User: The target is a DUF4357 domain-containing protein from an unclassified Blautia, possibly just one domain of it.

Target sequence: MSLEVYLTSKDKSCDAKGTYAERSFIVKKGSRIRLDFANHIRGGNTAKSFRDNPNVVDSDGILLVSCTFTSPSTAAQFVTGRSTNGYTAWHVDRKTTLKTHLSLQEINNVDSNPR

Starting minibinder, 70 residues: DLVKSVEELVEAISRLDAKELKEFLKSQGIEANIFKMSNGKGLLFEFRFKNYSFHVLFDEKGKLIGYAFQ

Predicted structure:
């Protein structure tokens, strides 16, 4: 089971679509990631090698391939170029964060799997 | 013993650290280029399997950060 999520910044330097799954998080091809941290971030950018690879990210910050990460937070850091809590940064819709969605899903999951 | 599909290879990538992946790829006869970046960048593995090019990134402790293939 997978869940489509979004991360958009107000200045539009980030405009990313992701897929949240049980053990992985995909940032989809065509997403825009923030470039200005890639040029000046030292030691703190977990995914800098992807951001610096022109076969992965083009000169406008657009993903040329989908990138899979180990967590929503690592994926959010990749997209934003900052330390980011992925569960609050990724949204299922305009008003619902991934964190809120999963909390509601836990309640419904108890009801949806009766024994 | 030998992986038969991209899905099986991706599953292995998802559960292995850098040292384990290096040994695993060797056991599969897959030649990988491994790049060590200076000052905290970690390791980047690049290799091909079934006409896909894989890029796998590990942190300085050898823990998987992420991967992509095309």

What is the site like?

Reply: It combines a strand, target C67 to F69, with nearby loops and a helix around target F50. The binder's fourth strand pairs with it through backbone hydrogen bonds, from binder I65 to target T70 and binder Y67 to target T68. All structures and outcomes here are computed, not measured.

User: Binder G66 grazes target F50, T68 and F69, while binder Y67 pairs with and rests against target T68. Characterise the effect of G66→M + Y67→N on binding.

Reply: Predicted binding suffers greatly, and no reliable bound structure emerges. Methionine may crowd the paired strands, or asparagine may support them poorly.

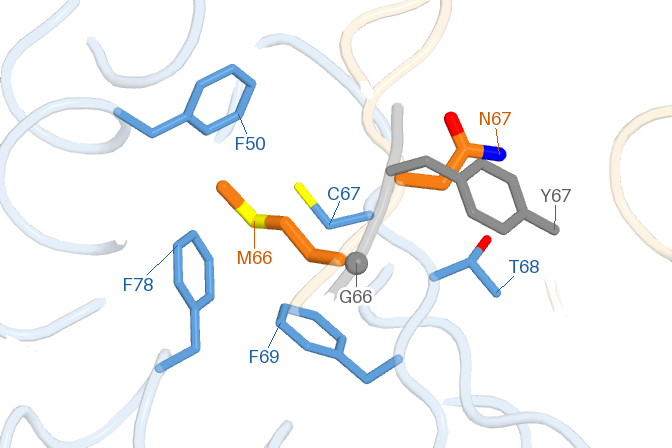
Binder G66→M + Y67→N, with old side chains gray, new ones orange, and target F50, C67, T68, F69 and F78 blue. Throughout, dashed lines are the polar contacts of just the one model drawn; the discussion ignores those that don't recur across predictions.

User: Binder E46 brushes target N53, and binder Q70 leans on target V65. Statement: E46→V + Q70→R would impair recognition. True?

Reply: True, predicted recognition is severely impaired. The binder's placement is uncertain, so contacts cannot explain why.

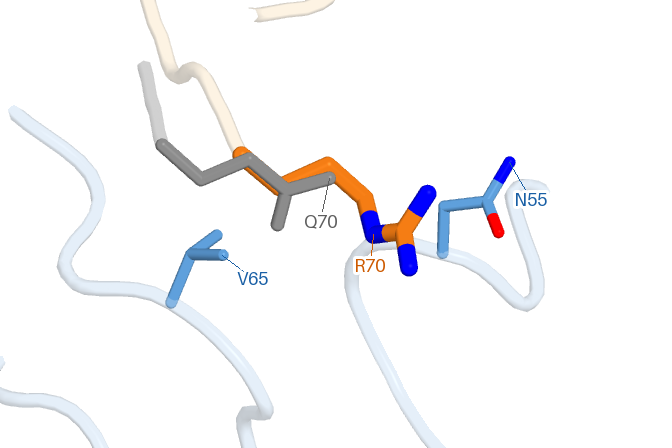
Binder Q70→R with target N55 and V65.

User: Binder L64, in a loop, lies against target T70, and binder Y67 against target T68. Does L64→H + Y67→S enhance binding?

Reply: No, it sharply reduces predicted binding, leaving no dependable arrangement. The more polar replacements may strip away packing that shelters the paired strands.

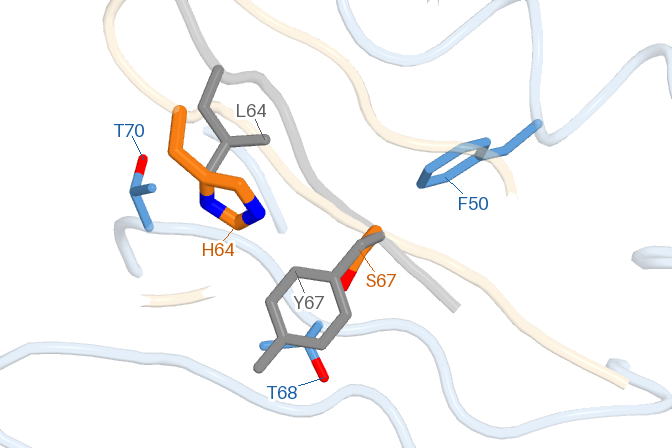
Binder L64→H + Y67→S with target F50, T68 and T70.

User: Binder H55, on the third strand, skims target F50 and N53, and binder A68, on the fourth, touches target C67. Characterise the effect of H55→Y + A68→Y.

Reply: Modelled binding suffers, and the mutant has no convincing placement. Two tyrosines may be too bulky here.

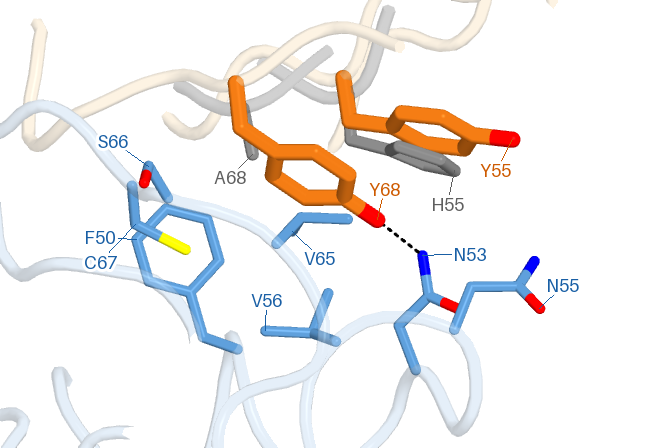
Binder H55→Y + A68→Y with target F50, N53, V56, V65 and C67.

User: Binder L57, on the third strand, meets target A47 and F50, and binder I65 rests on target T46. Statement: L57→M + I65→A would impair recognition. True?

Reply: True, recognition is expected to be badly impaired, with no trustworthy complex. Alanine may lose packing and strand stability, though methionine could contribute too.

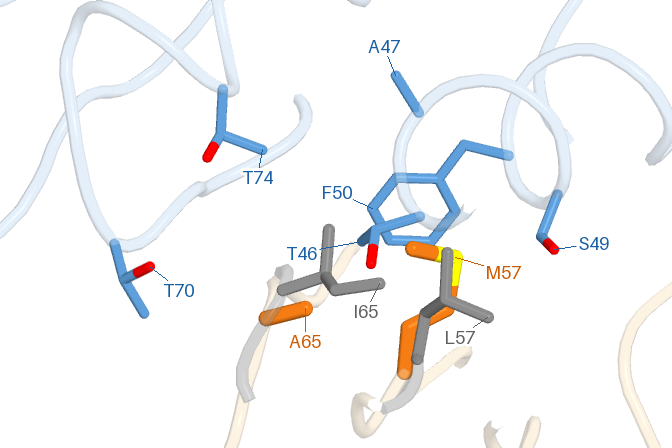
Binder L57→M + I65→A with target T46, A47, F50 and T70.

User: Binder N39, in a loop, has no steady target contact, and binder A68 touches target C67. Does N39→S + A68→L enhance binding?

Reply: Yes, it greatly enhances predicted binding, and this mutant replaces the start as the running best. Binder L68 reaches target F50, V56, V65 and C67, while binder Q70 eases off target V65. Binder S39 makes no steady contact, so leucine filling a hydrophobic pocket is the likelier cause, although neither substitution is tested alone.

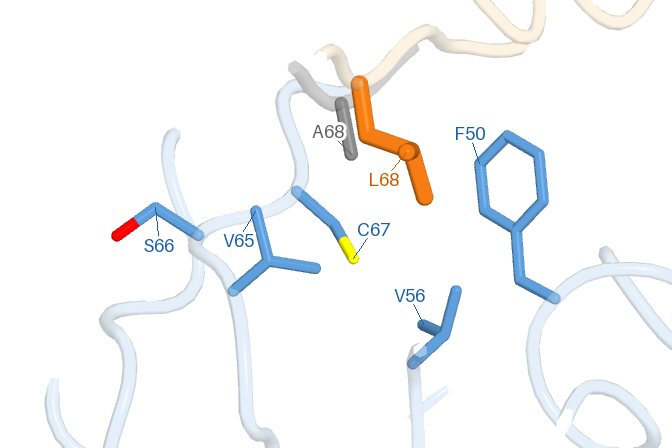
Binder A68→L with target F50, V56, V65 and C67.

User: Binder L68 occupies that pocket, and its neighbour F69 grazes target V65. Characterise the effect of L68→I + F69→W.

Reply: Computed binding suffers heavily, with no reliable bound structure. Isoleucine branches nearer the backbone and may fit poorly, or tryptophan may be too large.

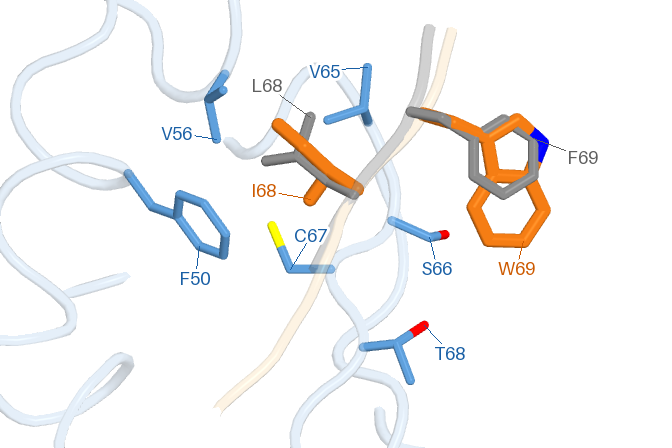
Binder L68→I + F69→W with target F50, V56, V65, C67 and T68.

User: Take the same two binder residues, one in the pocket and one near target V65. Statement: L68→V + F69→V would impair recognition. True?

Reply: True, predicted recognition is much poorer. Binder V68 touches the same four pocket residues, binder V69 has no steady contact, and binder L57 adds target S49. Valine may fill the pocket less fully, or the lost ring may support the binder's fold.

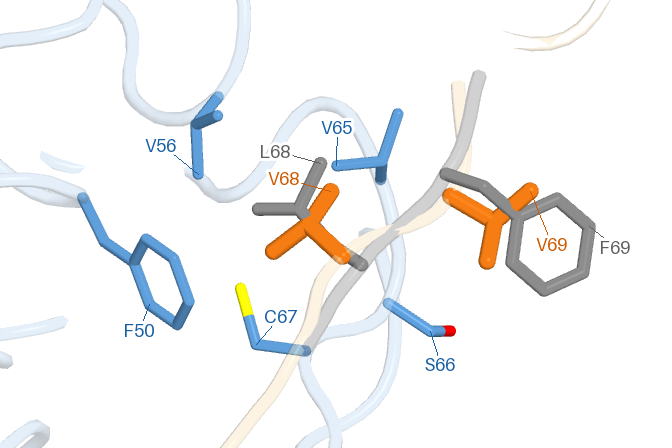
Binder L68→V + F69→V with target F50, V56, V65 and C67.

User: Binder F35, on the first strand, has no steady target contact, and binder M37, in a loop, brushes target S49. Does F35→E + M37→D enhance binding?

Reply: Yes, it strongly enhances predicted binding, and both substitutions join the running best. Neither new residue gains contacts, but binder S38 now rests against target K48 and hydrogen-bonds to target D52, with a backbone hydrogen bond to target S49. The pair may help the loop settle against the helix.

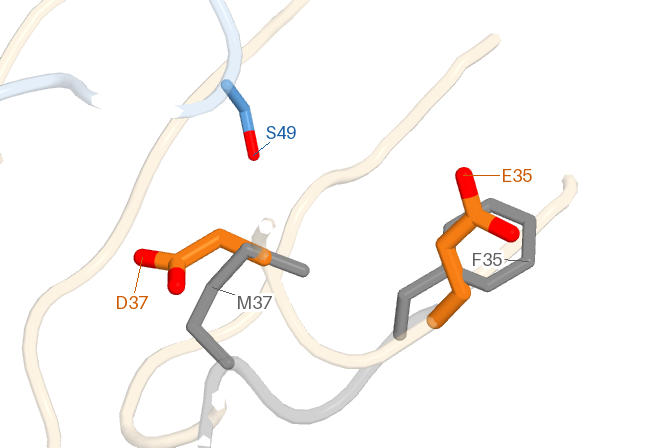
Binder F35→E + M37→D with target S49.

User: Binder D37 only skims target S49, and binder L64 lies against target T70. Characterise the effect of D37→L + L64→M.

Reply: Modelled binding suffers greatly. Binder L37 meets target T46 and S49, and binder M64 keeps target T70, but binder S38 loses its newly gained contacts. Binder R15 also nears the like-charged target R23. Added hydrophobic contact apparently cannot make up for these changes.

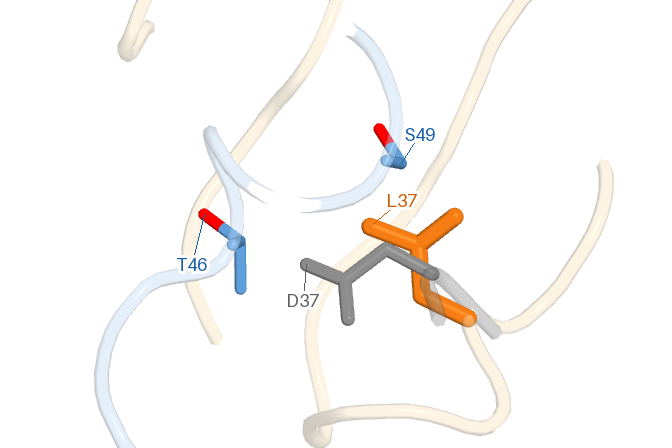
Binder D37→L with target T46 and S49.

User: Binder E46, on the second strand, now lacks steady target contact, and binder I65 pairs with target T70. Statement: E46→D + I65→V would impair recognition. True?

Reply: Not true; predicted recognition stays about steady, and the running best stands. Binder V65 keeps the backbone bond, binder L44 meets target S49, and binder Q70 hydrogen-bonds to the backbone of target N55. Both substitutions conserve side-chain character, which probably explains the tolerance.

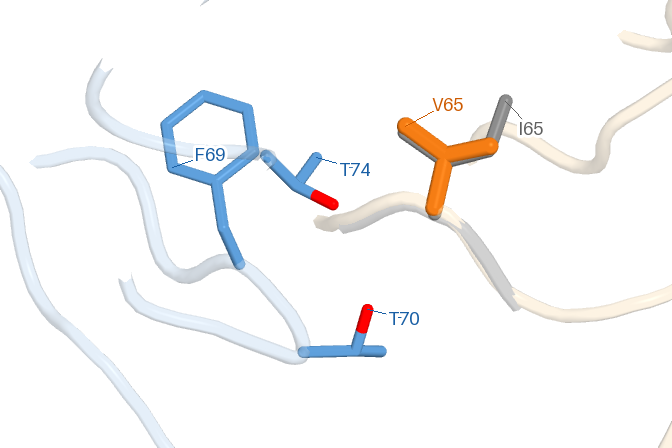
Binder I65→V with target F69, T70 and T74.

User: Binder I65 pairs with target T70, and binder L68 fills the pocket. Does I65→F + L68→S enhance binding?

Reply: No, it steeply reduces computed binding. Binder F65 contacts target T46, A47, F69 and T74 but loses the backbone bond, and binder S68 retains only target C67. A vacated pocket and weaker pairing probably outweigh the ring's gains.

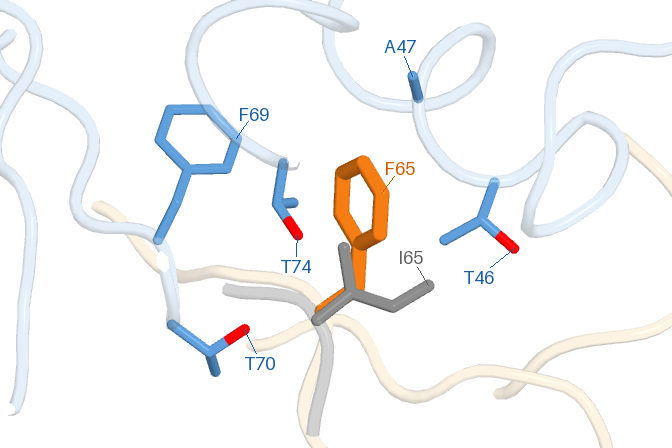
Binder I65→F with target T46, A47, F69, T70 and T74.

User: Binder L57 meets target A47 and F50, and binder F69 grazes target V65. Characterise the effect of L57→A + F69→Y.

Reply: Predicted binding suffers. Binder A57 touches target T46 and F50, binder Y69 stays peripheral, and binder S38 loses target K48. Alanine may cover the hydrophobic surface too thinly.

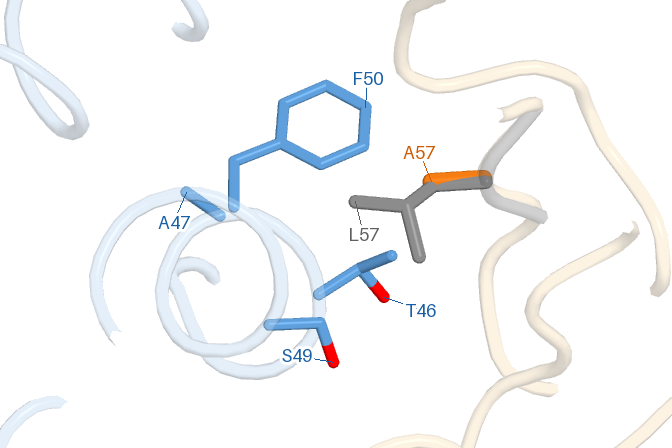
Binder L57→A with target T46, A47, S49 and F50.

User: Binder S39 now rests on target N45, and binder G66 lies close to target F50, T68 and F69. Statement: S39→Y + G66→Y would impair recognition. True?

Reply: True, modelled recognition is severely impaired, with no dependable placement. As with methionine earlier, there may be no room for a large side chain at binder position 66, though both mutants carry a second substitution.

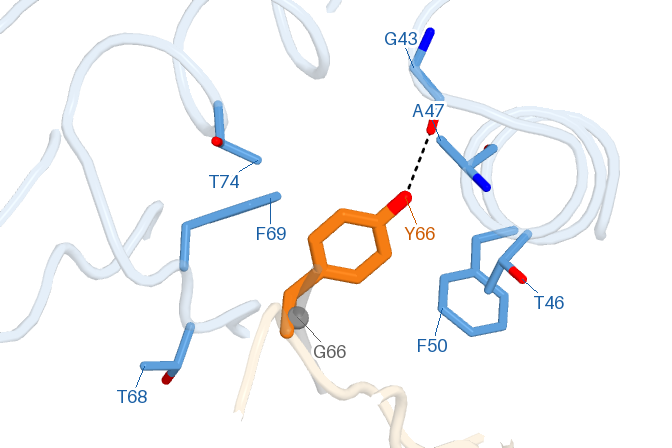
Binder G66→Y with target T46, A47, F50, T68 and F69.

User: Binder L44, on the second strand, brushes target S49, and binder L57 meets target A47 and F50. Does L44→R + L57→R enhance binding?

Reply: No, it greatly reduces predicted binding. Both arginines form salt bridges with target D52, and binder R57 contacts target S49 and F50. However, binder S38 loses target K48 and its backbone bond to target S49, suggesting that the long, charged side chains displace the loop.

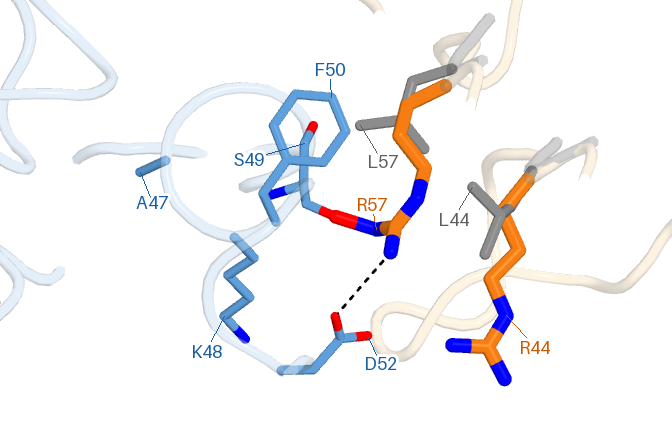
Binder L44→R + L57→R with target K48, S49, F50 and D52.

User: Binder L57 covers target A47 and F50, and binder Q70 skims target N55, V56 and V65. Characterise the effect of L57→I + Q70→S.

Reply: Expected binding is essentially unaltered, so neither substitution is kept. Binder I57 retains both contacts and adds target S49, which also hydrogen-bonds with binder D37, while binder S70 touches target V65. Isoleucine probably offers much the same hydrophobic bulk as leucine.

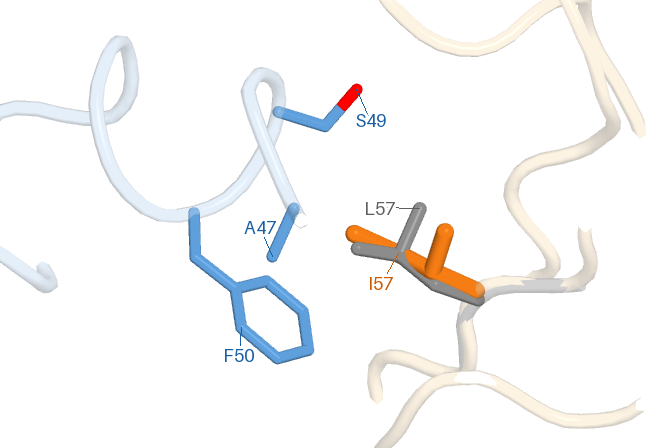
Binder L57→I with target A47, S49 and F50.

User: Binder S39 rests on target N45, and binder L57 on target A47 and F50. Does S39→I + L57→Y enhance binding?

Reply: No, it sharply reduces computed binding. Binder I39 shifts to target K48, binder Y57 trades target A47 for S49, and binder S38 loses target K48 and its backbone bond to target S49. Either larger residue could be pushing the loop aside.

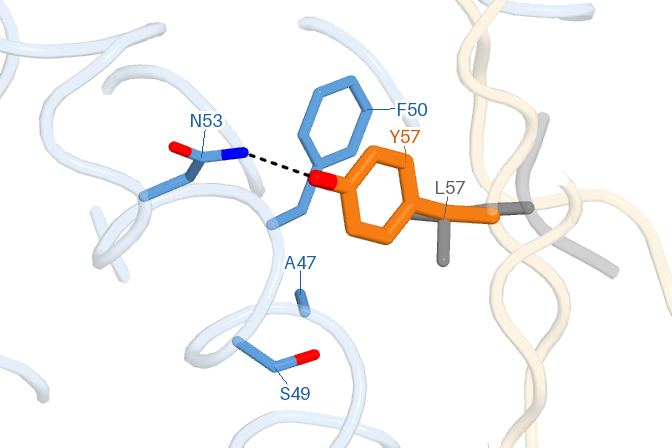
Binder L57→Y with target A47, S49, F50 and N53.

User: Which design is best overall, and what does this target want?

Reply: The best carries N39→S + A68→L + F35→E + M37→D. It has a confidently modelled interface and is predicted to bind far better than the start.

Its sequence: DLVKSVEELVEAISRLDAKELKEFLKSQGIEANIEKDSSGKGLLFEFRFKNYSFHVLFDEKGKLIGYLFQ

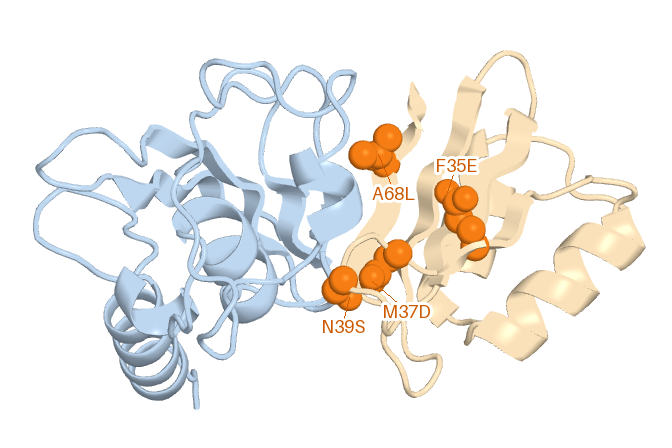
The whole final complex, with the target pale blue, the binder pale orange and side chains that differ from the start as orange spheres.

The predictions favour a binder strand whose positions 65 and 67 pair with the backbone of target T70 and T68. They favour leucine at binder position 64, isoleucine or valine at 65, glycine at 66 and tyrosine at 67, with leucine at 68 filling the pocket of target F50, V56, V65 and C67. Binder position 57 suits leucine or isoleucine against target A47 and F50. Acidic binder E35 and D37, with a small S39, accompany a loop that holds binder S38 against target K48, S49 and D52.

Because substitutions come in pairs, individual preferences remain inferences. The predictions argue against bulk at binder position 66, small polar residues at 67, smaller, beta-branched or aromatic residues at 68, and tiny, charged or aromatic residues at 57. They also disfavour new contacts, even salt bridges, that cost binder S38 its hold on the target helix.